A tyrosine on a surface loop marks the site studied here, along with neighboring loops that present isoleucine, leucine, histidine and proline. The target is a blue (type 1) copper domain-containing protein from Methylocystis, and the binder is a nanobody. Every structure and every effect on binding described here is computed, not measured.

Target sequence: MKSLLLSRRLSLTIGLAALAASPSALAEPAPTQINIEHYAFGPPELTVKAGEKVSFVNNDQIPHSVVVQAPNGETFRSKEQLDEGEAFNVVFSTAGEAAYFCDLHPGMRGKITVTK

Starting nanobody: EVQLVESGGGLVQAGGSLRLSCAASGFVKYMLEYDWYRQAPGKQRVVVASIVYIVSEMYSNSVKGRFTISRDNAKNTVYLQMNSLKPEDTAVYYCAAVDHRTMPGVIDWYWGQGTQVTVSS

Structure prediction before any mutation:
């Protein structure tokens, strides 16, 4: 005797619970990025909060450098030549205005406003 | 009125050397920066070497260690010494003078007409 329907379709499925969503997931925000491209910084002006990381990334084929004059008078310097694809990261501890420039190419400069 | 004239291109076998010259005249001889670019068939023009203040030399990774840029300020001439040439270096080579003084954030390039370099295998 063979009953068909009954079954059990429990299919319900339990299963799949897998809902388990893995966690997740809120990815950390990517650092704020300043691109070096076509002999320029983009964006040339930026606002960040103290403690946020700023990443300078060289997307030109020629090397550049980054020199940052922080609001507290401290100077941060990249290596002398950042090659294509290399990055330089800075974290500011003090609110105020930071200026930055490339010391390899005249006229390349920008500004970061650091808020509390 | 603005003039850069490249010379020294030609046909050379792989492993060989060439020296390119770029004679600057008029306004462009006073620029602080000069670059060499190259354009391979079907590709975009890309920078391979740069010299700023006569002494600050910069190279793309593709030519670093093989090419040397230099400037003779008395002759208003920029040179590119290309050693250990590869077929991949085949391109038209352009000299450029770079003017950063026009306006904040504005850069002007002044170009030569180019010289062909062909590297055979």
């Amino acid at each position: 005797m063979k009953s068909l329907l009954l079954s059990r379709r429990l299919s319900l499925t339990i299963g799949l619970a897998a809902l388990a969503a893995s966690p997740s997931a809120l990815a950390e925000p990517a650092p704020t990025q300043i691109n070096i491209e076509h002999y320029a910084f983009g964006p040339p002006e930026l606002t960040v909060k103290a403690g946020e990381k700023v990443s300078f990334v060289n997307n030109d084929q020629i090397p550049h450098s980054v020199v940052v004059q922080a609001p507290n008078g401290e100077t941060f310097r990249s290596k002398e030549q950042l090659d294509e694809g290399e990055a330089f990261n800075v974290v500011f501890s003090t609110a105020g205005e930071a200026a930055y420039f490339c010391d390899l190419h005249p006229g390349m400069r920008g500004k970061i406003t650091v808020t509390k | 009125e603005v003039q850069l004239v490249e010379s020294g291109g030609g046909l050379v076998q792989a492993g060989g050397s060439l020296r390119l010259s770029c004679a600057a005249s008029g306004f462009v001889k006073y620029m602080l920066e000069y670059d060499w670019y190259r354009q391979a068939p079907g590709k975009q023009r890309v920078v391979v070497a740069s010299i700023v203040y006569i002494v600050s030399e910069m190279y793309s990774n593709s030519v670093k260690g093989r090419f040397t840029i230099s400037r003779d300020n008395a002759k208003n001439t920029v040179y590119l010494q290309m050693n250990s040439l590869k077929p991949e270096d085949t391109a038209v080579y352009y000299c450029a003078a770079v003017d950063h003084r026009t306006m904040p954030g504005v850069i002007d390039w002044y170009w030569g007409q180019g010289t062909q370099v062909t590297v055979s295998s």

Numbering runs sequentially along each chain and follows no antibody scheme. In the starting model, binder E33 and D35 hydrogen bond to that tyrosine, target Y39, while binder I107 and W109 rest against it. Binder V52, Y53 and H100 gather around target P106, and binder M58 lies across target I62, P63, L104 and H105. The framework touches target Q61 and I62, and its K64 forms a salt bridge with target D83.

Each round edits the parent sequence, meaning the best nanobody so far, and is compared with it.

## Round 1: positions 52 and 100

The edits are V to W at position 52 in CDR2 and H to Y at position 100 in CDR3, and the predicted effect is strongly negative. In the parent, both residues touch target P106, and H100 also hydrogen bonds to its backbone. The variant cannot be placed reliably on the target. Larger rings may crowd the proline, although neither edit is tested alone.

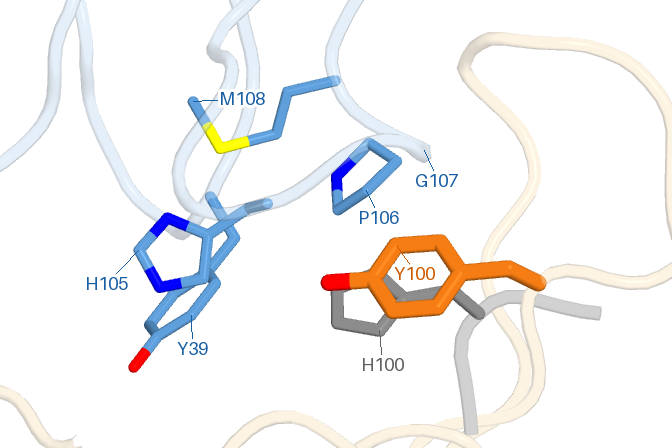
H to Y at position 100 near target Y39, H105 and P106, with the old side chain in gray, the new one in orange and target residues in blue. In every panel, a dashed line is a polar contact in that particular model; the text goes by what most predictions agree on, which may be fewer bonds.

## Round 2: position 102

T to S at position 102 in CDR3 is predicted to be neutral. Neither residue keeps a contact with the target, so the lost methyl group appears to matter little. The parent sequence stays as it is.

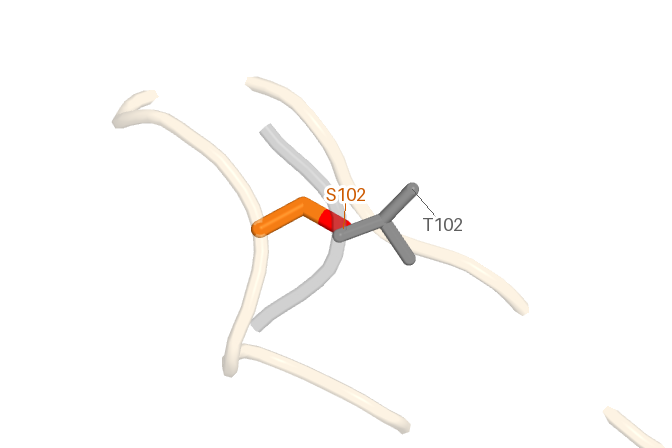
T to S at position 102, with no target residue near enough to draw.

## Round 3: positions 56, 58, 102 and 104

CDR2 takes S to R at position 56 and M to L at position 58, while CDR3 takes T to S at position 102 and P to G at position 104. The combination ranks better.

Binder S56 has no lasting contact, whereas the longer arginine lies against target L104 and hydrogen bonds to the backbone of target D103. Binder L58 keeps methionine's contacts with target L104 and H105, though in this model not those with I62 and P63. Binder E57 loses its backbone hydrogen bond to target Q81, and the two CDR3 positions remain unengaged. The arginine's reach is a plausible source of the gain, but it is not isolated. All four edits enter the parent sequence.

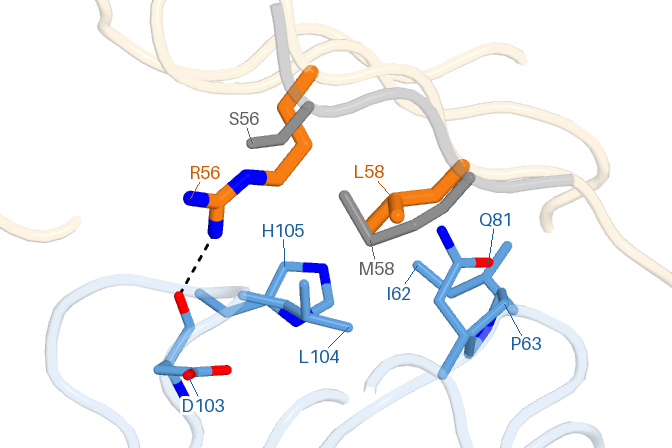
M to L at position 58 and S to R at position 56, with target I62, P63, Q81, D103, L104 and H105.

## Round 4: position 59

Y to A at position 59 in CDR2 is predicted to be highly deleterious. The tyrosine only grazes target Q61, I62 and P63, yet without it no dependable complex emerges. Those light contacts do not explain so large a loss. The ring may instead support the nanobody's own binding surface.

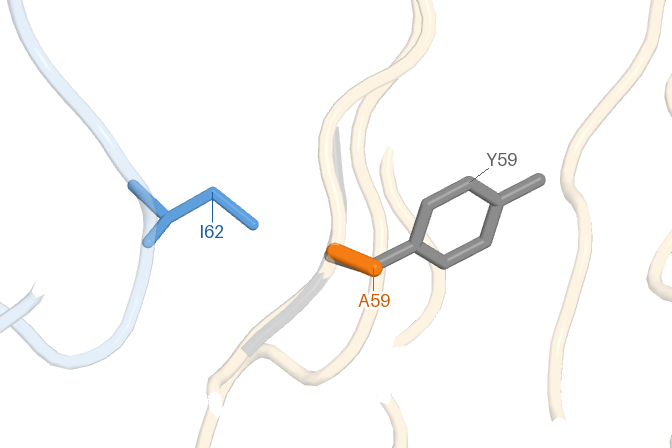
Y to A at position 59, beside target I62.

## Round 5: positions 33, 35, 58 and 59

E to M at position 33 and D to N at position 35 in CDR1 join L to I at position 58 and Y to H at position 59. The variant is far inferior by the score, and its placement is uncertain. It gives up both carboxylates that hydrogen bond to target Y39, reshapes the side chain against target L104 and H105, and shrinks the ring at binder position 59. Any of these could contribute.

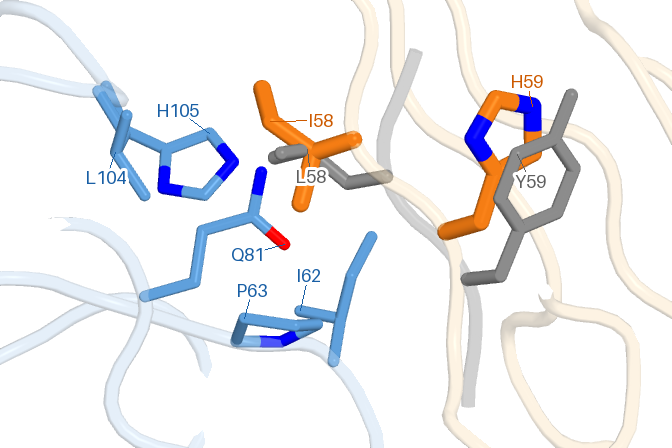
L to I at position 58 and Y to H at position 59, with target I62, P63, L104 and H105.

## Round 6: position 35

On its own, D to T at position 35 ranks far worse. The parent's aspartate hydrogen bonds to target Y39, while the threonine variant has no trustworthy binding geometry. A carboxylate is a good acceptor for a tyrosine hydroxyl, and neutral, branched threonine probably cannot reproduce that interaction.

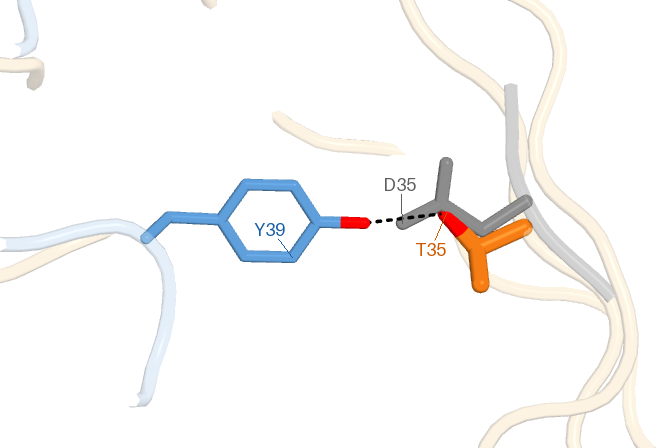
D to T at position 35, beside target Y39.

## Round 7: positions 50, 52, 56 and 109

This round combines S to I at position 50, V to Y at position 52 and R to L at position 56 in CDR2 with W to F at position 109 in CDR3. The set is predicted to be very harmful.

Leucine cannot make the arginine's hydrogen bond to target D103. Binder S50 and V52 only brush the target in this parent, but that need not mean there is room for more bulk. With no reliable model of the variant, it is unclear whether binder F109 keeps the tryptophan's contact with target Y39.

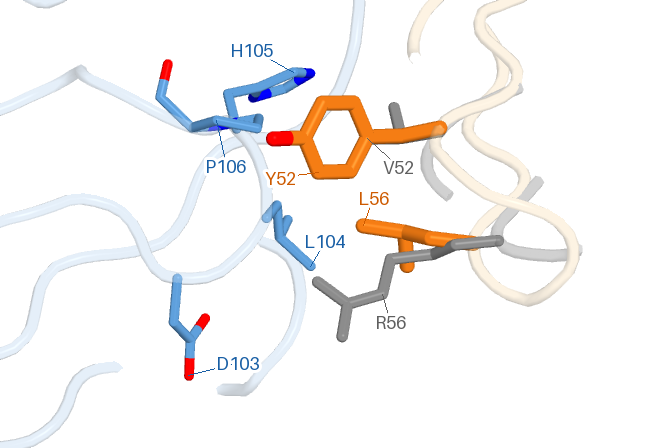
R to L at position 56 and V to Y at position 52, laid onto the parent's pose beside target D103, L104, H105 and P106.

## Round 8: positions 33, 35, 58 and 100

With E to L at position 33, D to L at position 35, L to F at position 58 and H to Y at position 100, the predicted effect is strongly negative. No convincing complex results. The leucine side chains cannot hydrogen bond to target Y39, and larger rings replace the residues fitted against target L104, H105 and P106. Added hydrophobic surface seems a poor substitute for those specific contacts.

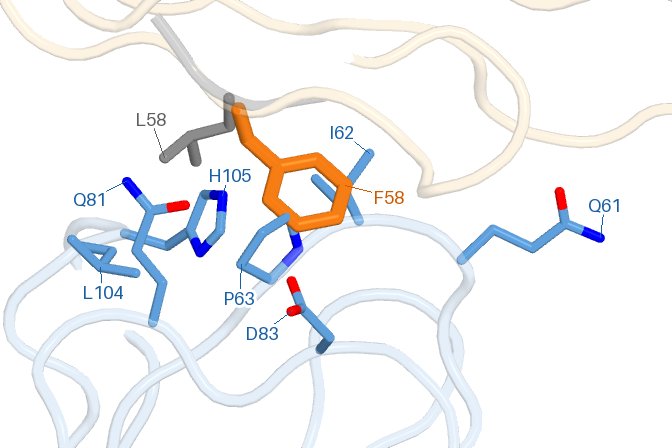
L to F at position 58, overlaid on the parent's pose among target I62, P63, Q81, L104 and H105.

## Round 9: positions 52, 56, 58 and 109

The edits are V to N at position 52, R to D at position 56, L to G at position 58 and W to S at position 109. Together they rank far worse and leave the binding mode unresolved. Glycine and serine remove most of the surface that meets target L104, H105 and Y39. The new aspartate also puts a negative charge where arginine approaches target D103, which may be repulsive.

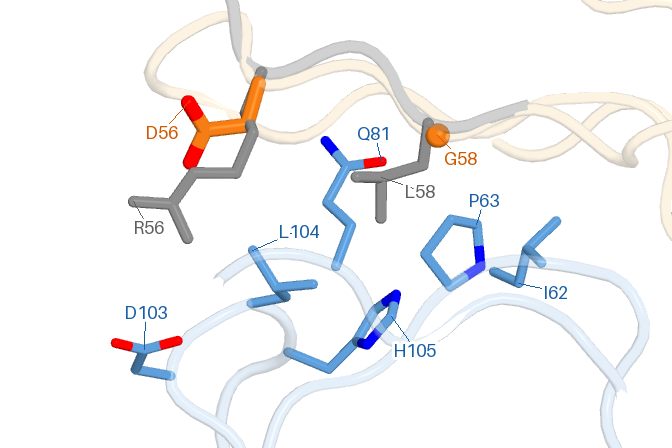
L to G at position 58 and R to D at position 56, laid onto the parent's pose with target I62, D103, L104 and H105.

## Round 10: positions 35, 52, 59 and 107

D to Y at position 35, V to Y at position 52, Y to I at position 59 and I to Y at position 107 are jointly predicted to be highly deleterious. Binder D35 and I107 both meet target Y39 in the parent, so two new rings could overfill that space. The variant has no credible placement to check this against, and it also alters binder D35 and Y59, each already sensitive to a single edit.

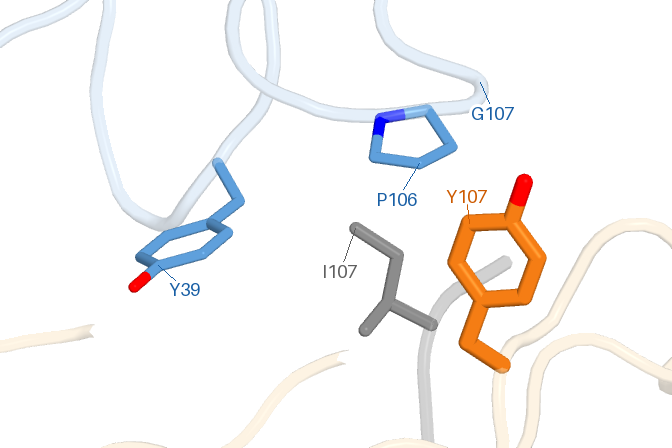
I to Y at position 107, superimposed on the parent's pose near target Y39, P106 and G107.

## Round 11: positions 107 and 109

In CDR3, I to P at position 107 and W to F at position 109 are predicted to be beneficial. Both new residues rest on target Y39, as the old ones do. Elsewhere, binder L32 gains contact with target P106, binder S50 settles against target I62, and binder R56 adds a hydrogen bond to the backbone of target L104.

Proline restricts the loop and phenylalanine is more compact than tryptophan, so the pair may let the whole face seat more closely. Their separate shares are unknown, and both are carried forward.

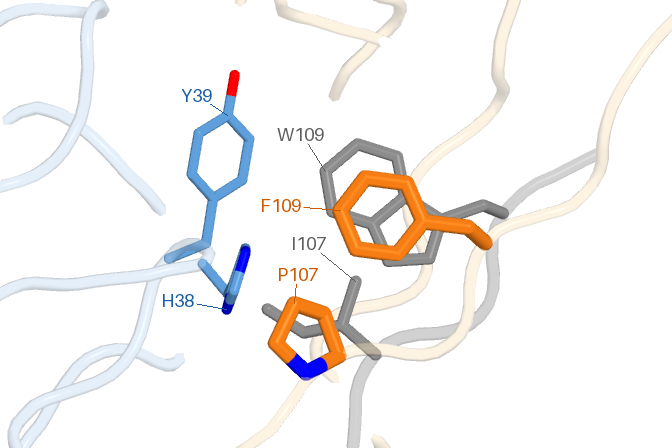
I to P at position 107 and W to F at position 109, beside target H38 and Y39.

## Round 12: positions 50, 53, 56 and 105

S to R at position 50, Y to R at position 53, R to E at position 56 and G to E at position 105 give a variant far inferior by the score. It finds no well-defined position on the target. Long, charged side chains replace those against nonpolar target I62 and P106, where burying a charge is likely costly. Glutamate also cannot donate the hydrogen bonds of binder R56. Binder G105, in CDR3, only skims target Y39 and A40, so its part is unclear.

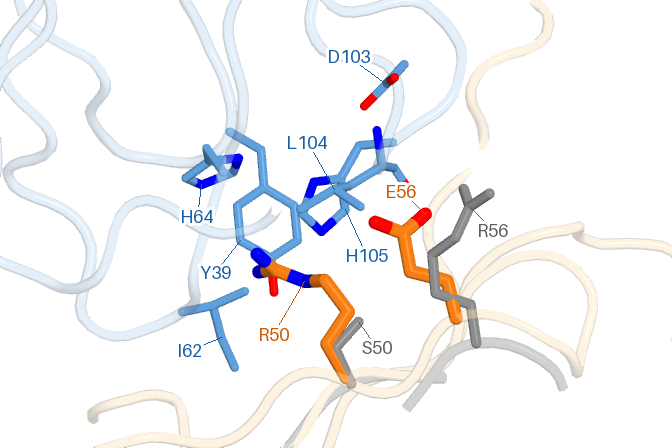
S to R at position 50 and R to E at position 56, laid onto the parent's pose with target Y39, I62, D103 and L104.

## Round 13: positions 50 and 59

Pairing S to M at position 50 with Y to I at position 59 is predicted to be very harmful. The small serine already touches target I62, so methionine may not fit, though the variant's structure is too uncertain to show it. Losing binder Y59 could also be enough, given round 4.

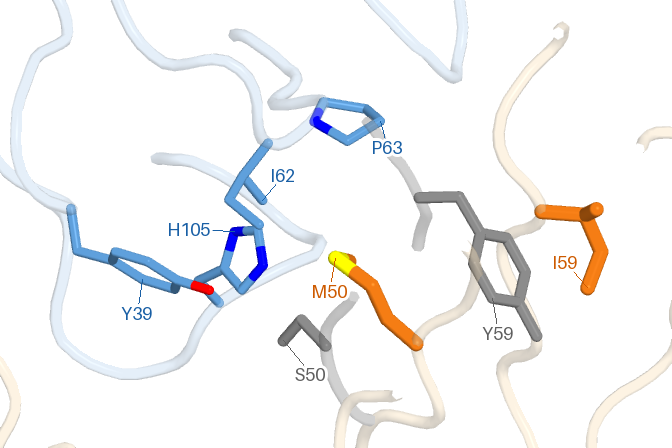
S to M at position 50 and Y to I at position 59, with target Y39, I62, P63 and H105.

## Round 14: position 52

V to M at position 52 ranks worse. Methionine keeps valine's contact with target P106, and binder L58 gains one with target P63. However, binder L32 and Y53 come away from target P106, and binder S50 from target I62. The longer side chain appears to hold its place at its neighbors' expense, and valine stays.

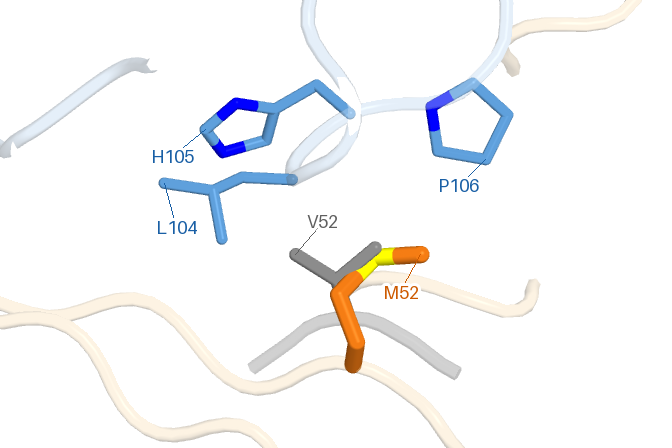
V to M at position 52, beside target L104, H105 and P106.

## Round 15: positions 50, 53, 58 and 59

CDR2 receives S to F at position 50, Y to N at position 53, L to Q at position 58 and Y to G at position 59. The predicted effect is large and negative, with no reliable complex. In the current parent, binder L58 touches target I62, Q81, L104 and H105, a largely nonpolar patch that probably suits glutamine less. The other edits add bulk beside target I62 and remove two binder rings, so no single cause can be assigned.

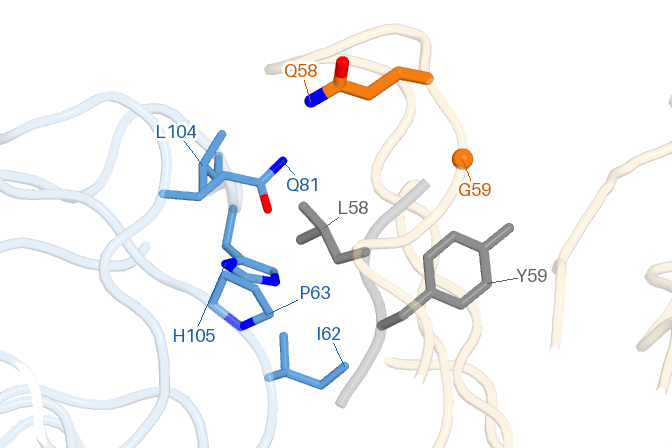
L to Q at position 58 and Y to G at position 59, overlaid on the parent's pose with target I62, P63, Q81, L104 and H105.

## Round 16: position 53

Y to V at position 53 is predicted to be deleterious. Tyrosine lies against target P106, whereas valine holds no contact. Binder L32 and V52 also lose that proline, and binder R56 loses its hydrogen bond to target D103. Aromatic rings pair well with proline, and this one may steady the surrounding contacts too.

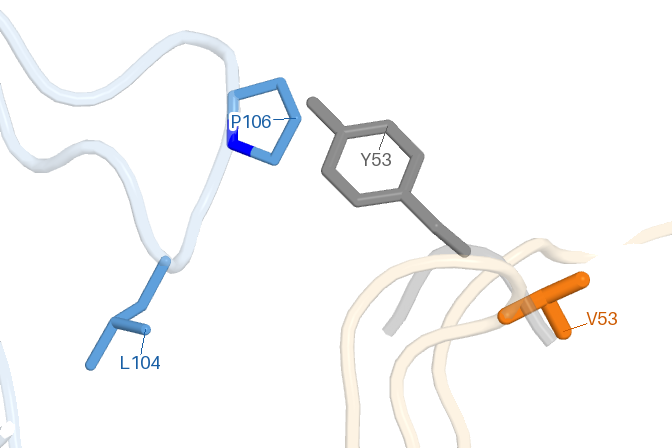
Y to V at position 53, near target L104 and P106.

## Round 17: position 103

M to D at position 103 in CDR3 is far superior by the score. The methionine has no persistent contact, and the aspartate only just reaches target R109. Around it, binder S102 gains a backbone hydrogen bond to target R109 and binder V106 meets target H38. Packing is lost between binder E33 and target Y39, and between binder V52 and target P106.

The direct contact is too light to explain the gain. Attraction between the aspartate and the target arginine may draw CDR3 into a position where its other residues engage. The edit is kept.

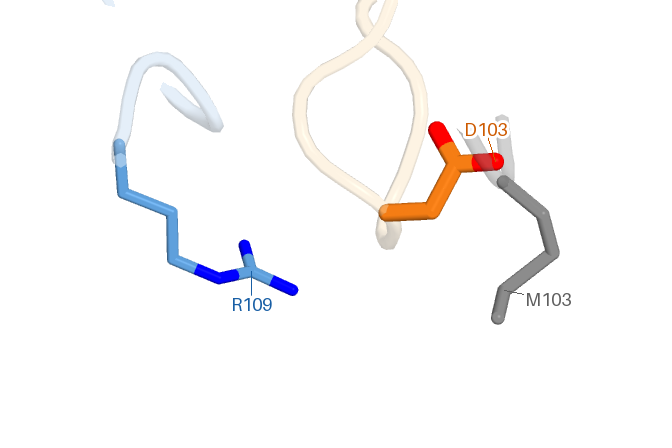
M to D at position 103, near target R109.

## The resulting design

The round 17 variant is the best overall. It ranks far better than the start and has a confidently predicted interface. It carries R56, L58, S102 and G104 from round 3, P107 and F109 from round 11, and D103 from round 17.

Final nanobody: EVQLVESGGGLVQAGGSLRLSCAASGFVKYMLEYDWYRQAPGKQRVVVASIVYIVRELYSNSVKGRFTISRDNAKNTVYLQMNSLKPEDTAVYYCAAVDHRSDGGVPDFYWGQGTQVTVSS

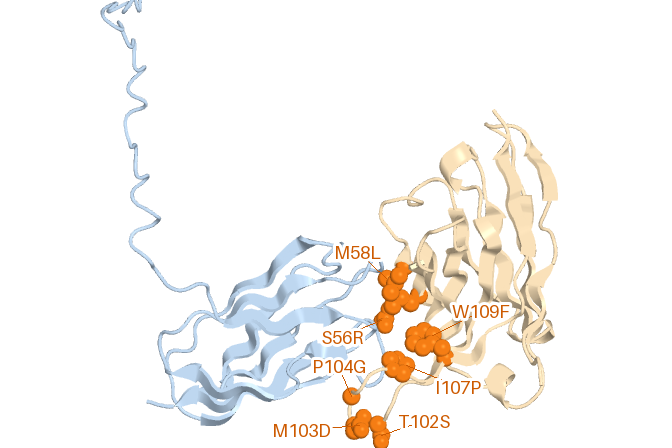
The whole final complex, with the target in pale blue, the binder in pale orange and side chains that differ from the start as orange spheres.

## What this target wants

The predictions favor surrounding target Y39 with hydrogen bond acceptors, binder E33 and D35, and with nonpolar packing from binder V98, P107 and F109. At target P106 they favor an aromatic ring at binder position 53, accompanied by binder L32 and by H100, which also bonds to the proline's backbone. Single edits support keeping binder D35, V52, Y53 and Y59, the last despite its slight contact.

The best-ranked design also places binder L58 across target I62, L104 and H105, reaches the backbone of target D103 and L104 with the long donor R56, and keeps the salt bridge from binder K64 to target D83, although none of these is tested alone. The clearest predicted gain comes from an acidic residue at binder position 103, near target R109.

The predictions disfavor replacing binder D35, removing the rings at binder positions 53 and 59, or lengthening the side chain at 52. On the weaker evidence of combined edits, they also disfavor bulk at binder position 50, an acid at 56 and tyrosine at 100.